# Substitutions in an antibody against a YHS domain protein

The target was a YHS domain-containing protein from Actinomycetes, possibly a single domain of it: MSSCCSTNETNPAAENGGRENLLGGGGDDMTTCPVMVGTPVSKKTAEAAGLYRDFEGERYYFCCAGCGPAFDSDPAKYAANMA

The starting binder was an antibody Fv: VH: QVQLVQSGAEVKKPGASVKVSCKASGYNFTNYEINWMRQAPGQGLEWMGWIFSIGDVTTYADKFQGRVTFTLDTSISTAYMELSRLRSDDTAVYYCAREHEPSAEQPLAYWGQGTLVTVSS VL: DVVMTQSPLSLPVTLGQPASISCRSSQSFPESDGISLLHWYLQKPGQSPQLLIYLASNRASGVPDRFSGSGSGTDFTLKISRVEAEDVGVYYCMQALGETYTFGQGTKLEIK

Predicted structure:
Amino acid sequence: MSSCCSTNETNPAAENGGRENLLGGGGDDMTTCPVMVGTPVSKKTAEAAGLYRDFEGERYYFCCAGCGPAFDSDPAKYAANMA
Amino acid sequence: QVQLVQSGAEVKKPGASVKVSCKASGYNFTNYEINWMRQAPGQGLEWMGWIFSIGDVTTYADKFQGRVTFTLDTSISTAYMELSRLRSDDTAVYYCAREHEPSAEQPLAYWGQGTLVTVSS
Amino acid sequence: DVVMTQSPLSLPVTLGQPASISCRSSQSFPESDGISLLHWYLQKPGQSPQLLIYLASNRASGVPDRFSGSGSGTDFTLKISRVEAEDVGVYYCMQALGETYTFGQGTKLEIK
């Protein structure tokens, strides 16, 4: 398990002690982090945490506290990861 | 096993600087922020800020802005906290902690053992 | 700046009795979908802090079910249904809001 927002999906069940995915949102609630590419993010949880940015008419959601500031350093670079 | 091992206790005089290390193991070091906290004797926990290697970003709590510097040496999986112009009220145990596991749901899940810094004249 | 206020600051409790610790935030958590980024830590004597409760009400791995958390908005509560000797230590609430973290002052739980 190797991300700042390690998924608790299957990976690797022992790592999360077999607990359920607490992010629990439906398909429309799930996205991925543009900074930790491919890391699942719940939009609801990210919004509650303030872990999002609006850039060029789109909202990007982050898996960790450092990801927003990283995005701010070069928004176009990280936004492109969502293509 | 995620493990954070900090450098040993330090005794400093007012006006000096101290640099505390935090060596990480058991995970991909560059994927997580390292947070720094301190705790003066008999007092509560105080968050000092964090450093994240992705994007080369750092956040310092306002109280420490201008006196604290966080750095990383990713080749040895080690984070550093340097506090300058020390005062007697900087005497505290300093802790490093990894951001969370998993995601933003469980912040500060793994802590180092703490490093006592004593500032006395 | 967010201020987290705990009460009581000192909590002597008889073994086997319930305990309750309050935490109040000077700023409301964002009203998005009822999620509160309020966490509780226990620092046992001579140890580093350990995560006890996350997202206001979820027990961290290995935490006994006698611990429970509740609350929303600005007011949160940690309860211990029956205090045991191993529960001695200082309890901290912590708010994670945006890119910053703020701890409460701590509540020292002691057996009387």

The target site considered here comprised loop residues V35, M36, L51 and F62 to A65, helical residues K44 to A49, G66 to A70 and Y78, and strand residues T39, V41 and R53. Much of it was small or nonpolar, with charges at K44, E47 and R53.

All structures and binding outcomes below were computed predictions, and none was measured in an experiment. HC and LC mark the antibody's heavy and light chains, each numbered sequentially. Every mutant was compared with the parent, meaning the best design so far. The first parent was the starting antibody, which could not be placed reliably on the target.

1. HC N to M at position 31, in CDR-H1, left predicted binding unchanged. A flexible, nonpolar side chain replaced a polar amide, but the antibody's placement remained too uncertain to assign contacts.

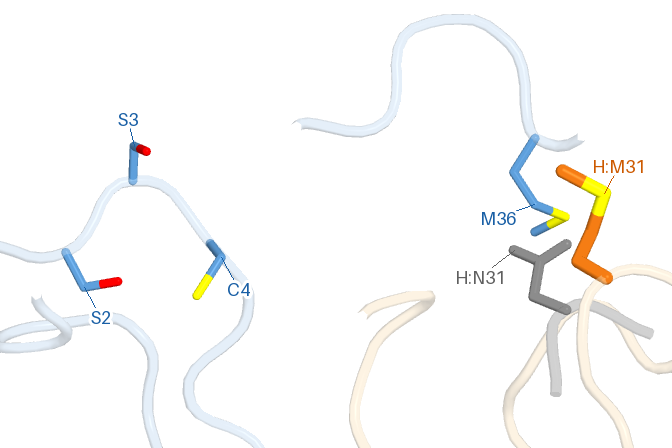
HC N to M at position 31, with the old side chain gray, the new one orange, and target S2, S3, C4 and M36 blue. Dashes in these pictures mark polar contacts in a single prediction; only those that persist from model to model count as bonds in the text.

2. LC S to T at position 32, in CDR-L1, made no appreciable difference to predicted binding. Threonine kept the hydroxyl and added a methyl group, and the complex stayed poorly defined.

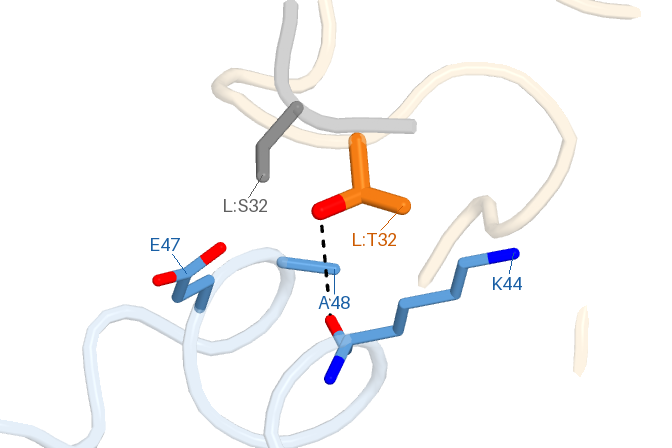
LC S to T at position 32, with target K44, E47 and A48.

3. With LC S to D at position 32, predicted binding was unchanged. The new negative charge found no consistent partner on the target.

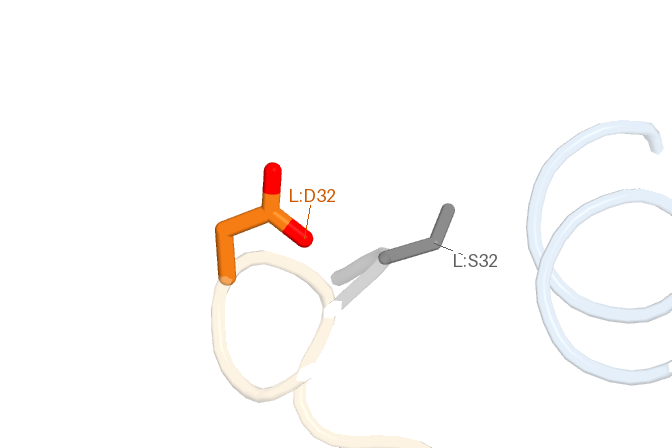
LC S to D at position 32, with the parent overlaid on the new pose and no target residue near enough to draw.

4. HC N to F at position 31 was predicted neither to stabilize nor to destabilize the complex. Like methionine, the aromatic ring produced no reliable binding arrangement, suggesting that hydrophobic surface here was not enough.

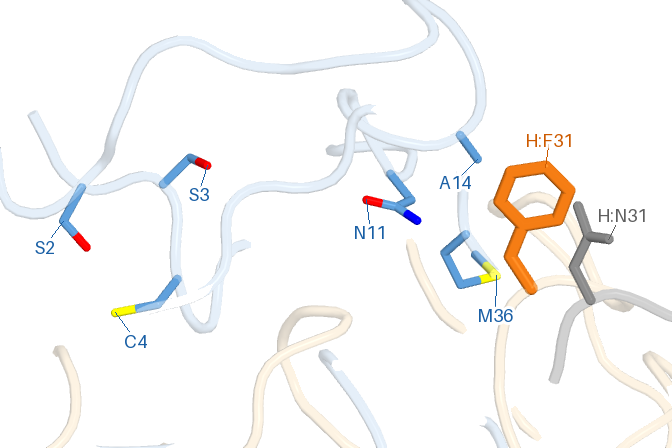
HC N to F at position 31, with target residues including S3, C4 and M36.

5. LC L to F at position 37, in CDR-L1, left predicted binding about the same. The ring lay against target T45, A48 and A49, small helical residues that leave room for a larger neighbour. This packing brought no advantage, so leucine stayed.

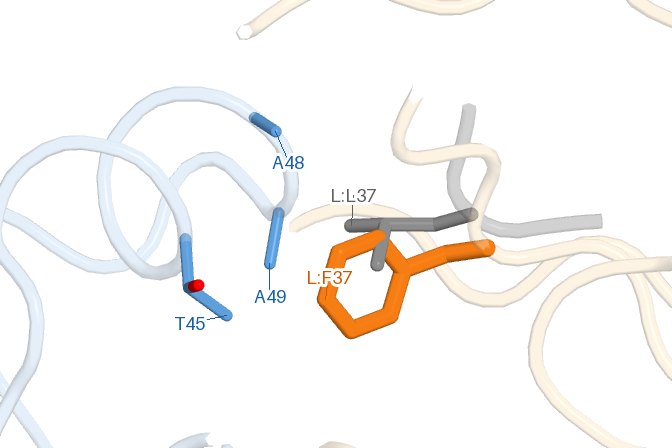
LC L to F at position 37, with target T45, A48 and A49.

6. This mutant paired HC Y to S at position 32, in CDR-H1, with LC L to F at position 37, and predicted binding was unchanged. LC F37 again met target T45, A48 and A49, while HC S32 made no lasting contact.

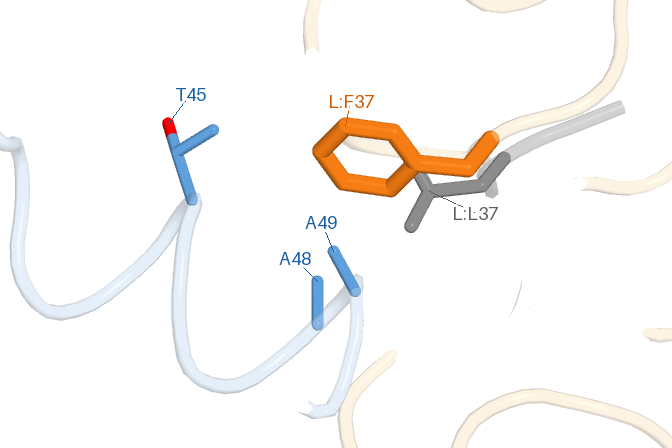
LC L to F at position 37 in the double mutant, beside target T45, A48 and A49.

7. Combining HC N to M at position 31 with HC E to D at position 105, in CDR-H3, had no clear effect on predicted binding. Aspartate kept the charge on a shorter side chain, and the antibody's position remained unresolved.

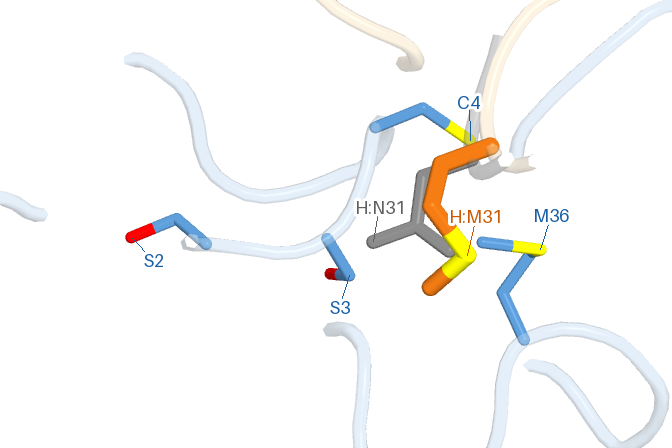
HC N to M at position 31 in the double mutant, with target S2, S3, C4 and M36.

8. HC F to V at position 52, in CDR-H2, together with LC D to R at position 33, in CDR-L1, reduced predicted binding. One substitution removed an aromatic ring and the other reversed a charge. Either could have been responsible, and neither parent nor mutant offered dependable contacts to explain the loss.

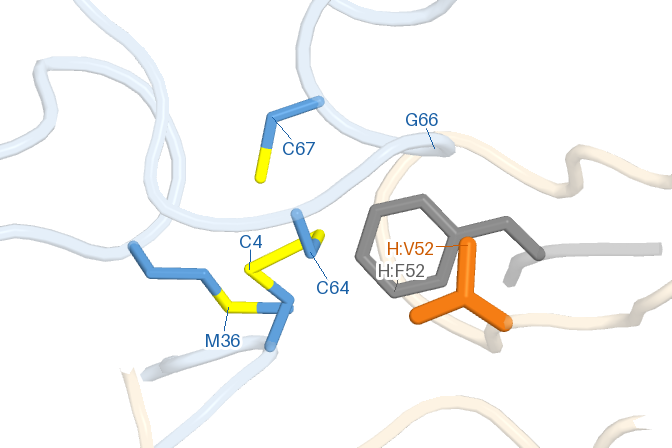
HC F to V at position 52, with target C4, M36, C64, G66 and C67.

9. HC E to D at both positions 101 and 105 left predicted binding unchanged. Shortening these CDR-H3 acids preserved the loop's charge and did not settle the antibody on the target.

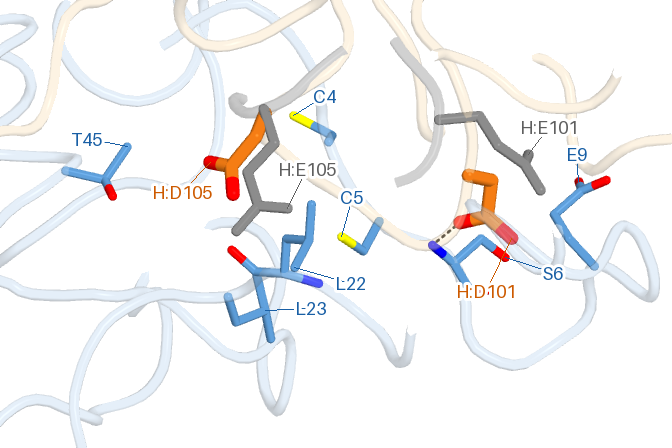
HC E to D at positions 101 and 105, with the parent overlaid on the new pose and target residues including S6, E9 and T45.

10. After LC S to L at position 32, predicted binding was unchanged, and the placement was still uncertain. Polar, acidic and nonpolar replacements had all proved neutral here.

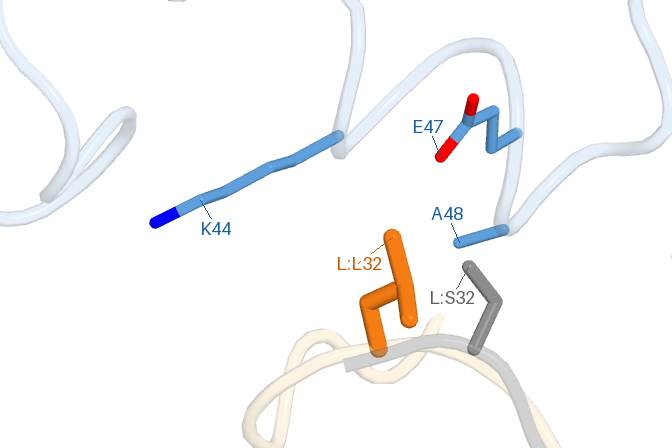
LC S to L at position 32, with target K44, E47 and A48.

11. HC F to S at position 29, in CDR-H1, together with HC Q to M at position 106, in CDR-H3, improved predicted binding. Where the parent had no trustworthy contacts, HC M106 formed a backbone hydrogen bond with target S3, near the N-terminus. HC S29 had no regular target partner. That bond did not explain a preference for methionine, and neither substitution was tested alone. Both were carried forward in the new parent.

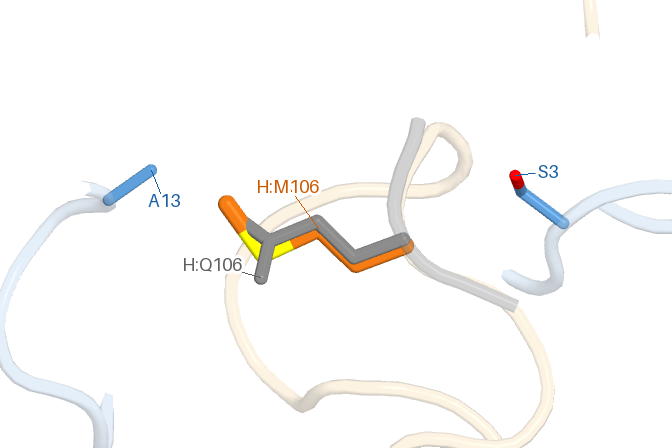
HC Q to M at position 106, with the parent overlaid on the new pose and target S3 and A13.

12. HC Y to F at position 32 left predicted binding unchanged. The ring made no persistent target contact with or without its hydroxyl. The antibody shifted, bringing HC I54 against target M36 and taking HC E101 off target S6, perhaps an even trade. The parent was kept.

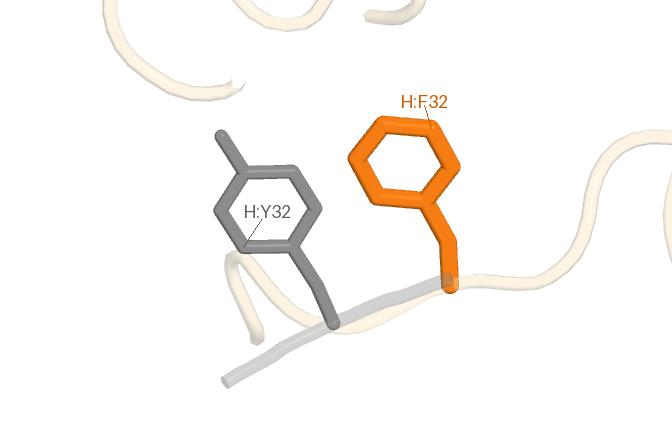
HC Y to F at position 32, with no target residue near enough to draw.

13. With HC H to R at position 100, in CDR-H3, predicted binding stayed about level. Histidine had made a backbone hydrogen bond with target S6, whereas arginine held no contact. The antibody moved, and again HC I54 gained target M36 while HC E101 lost target S6. The S6 contacts therefore seemed replaceable, and the substitution was not retained.

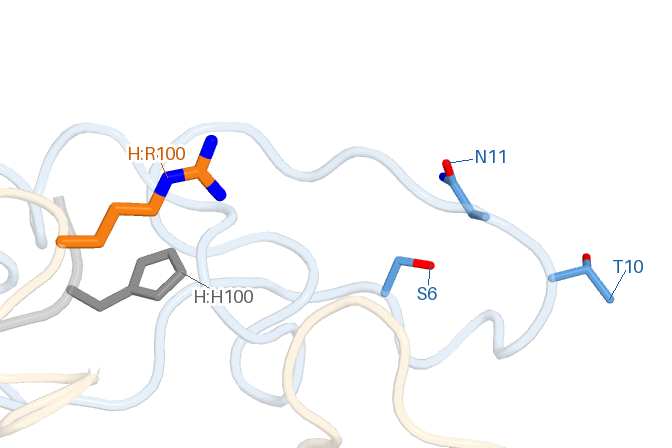
HC H to R at position 100, with target S6, T10 and N11.

14. HC P to R at position 107, in CDR-H3, was predicted to stabilize the complex greatly. Proline had only grazed target S3, and arginine had no steady partner, so the benefit appeared indirect. As the antibody shifted, HC A104 settled against target T45 and A46, HC M106 met target L51, and HC E101 left target S6. Proline restricts backbone geometry, and replacing it may have let the loop fit its nonpolar side chains to this patch. The mutant became the parent.

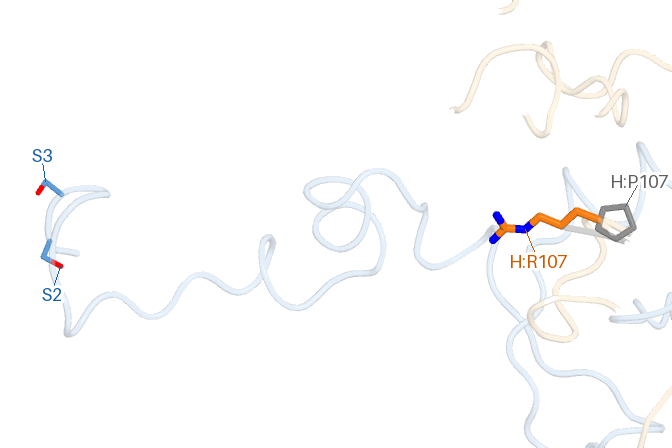
HC P to R at position 107, with target S2 and S3.

15. HC P to F at position 102, in CDR-H3, together with LC L to I at position 97, in CDR-L3, sharply reduced predicted binding. HC P102 had nestled against target M36 and C63, but phenylalanine merely brushed target T7. The rearranged complex also lost the backbone hydrogen bond from HC S103 to target C63, and the packing of HC W50 against target P69 and HC A104 against target T45. LC residue 97 skimmed target A48 and A49 in both forms. The bulky HC replacement was thus the likelier cause, although it was not tested alone. Both substitutions were dropped.

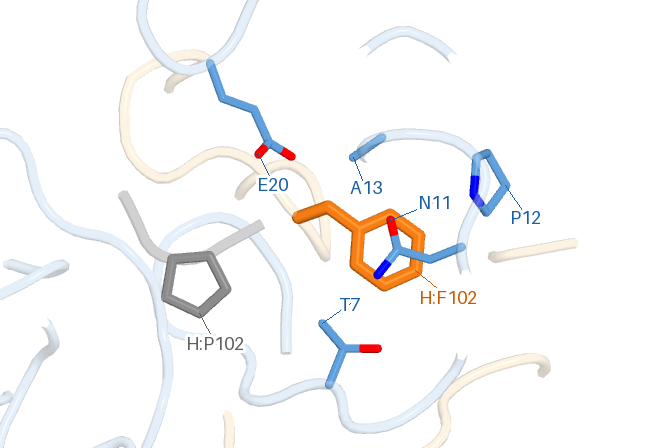
HC P to F at position 102, with the parent overlaid on the new pose and target residues including T7, N11 and P12.

16. LC E to Y at position 99, in CDR-L3, was predicted to destabilize the complex. Glutamate had formed a salt bridge with target R53 and rested against A65 and P69. Tyrosine kept that packing, extended it to target L51, R53 and G68, and hydrogen bonded to R53 and the G50 backbone. The broader contact apparently could not make up for the lost charge pair, and glutamate stayed.

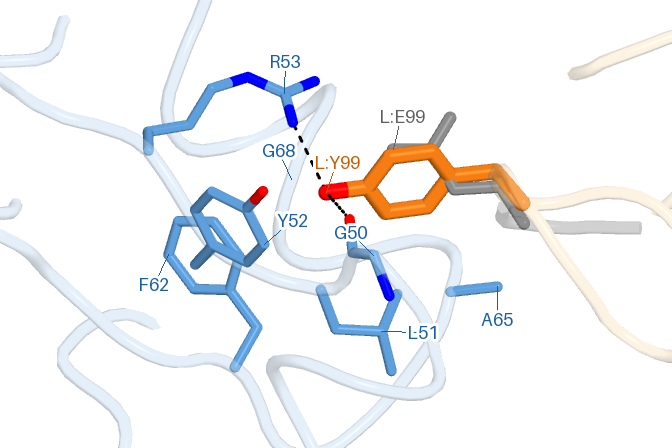
LC E to Y at position 99, with target residues including G50, L51, R53 and A65.

The best design was mutant 14, carrying HC F to S at position 29, Q to M at position 106 and P to R at position 107. Its predicted binding was greatly improved over the start, and its interface was modelled with confidence.

Its sequence was: VH: QVQLVQSGAEVKKPGASVKVSCKASGYNSTNYEINWMRQAPGQGLEWMGWIFSIGDVTTYADKFQGRVTFTLDTSISTAYMELSRLRSDDTAVYYCAREHEPSAEMRLAYWGQGTLVTVSS VL: DVVMTQSPLSLPVTLGQPASISCRSSQSFPESDGISLLHWYLQKPGQSPQLLIYLASNRASGVPDRFSGSGSGTDFTLKISRVEAEDVGVYYCMQALGETYTFGQGTKLEIK

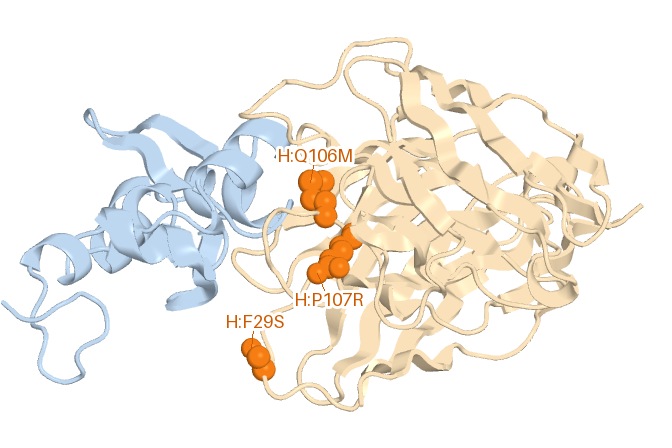
The final complex, with the target pale blue, the antibody pale orange and side chains that differ from the start as orange spheres.

Against this target, the predictions favored a CDR-H3 with compact residues at HC 102 to 104. HC P102 fitted against target M36 and C63, while HC S103 and A104 paired backbone to backbone with C63. Nonpolar HC M106 covered target L51, and arginine was preferred to proline at HC 107, probably through loop shape.

Aromatic and aliphatic side chains covered the neighbouring surface: HC W50 and V57 around target P69, and HC F52 and I54 around target V35 and M36. LC I35 and L37 lay along the helix at target A48. Hydrogen bonds joined HC E33 and LC G98 to the backbones of target G66 and A49, respectively. Most of these positions were never varied, so their roles rested on the modelled structure alone.

The predictions also favored acids opposite the target's positive charges, with LC E99 facing R53 and, less certainly, LC D33 facing K44. They argued against trading the R53 salt bridge for aromatic packing. On the weaker evidence of double mutants, they also discouraged a bulky ring at HC 102, and shrinking HC F52 while reversing the charge at LC 33.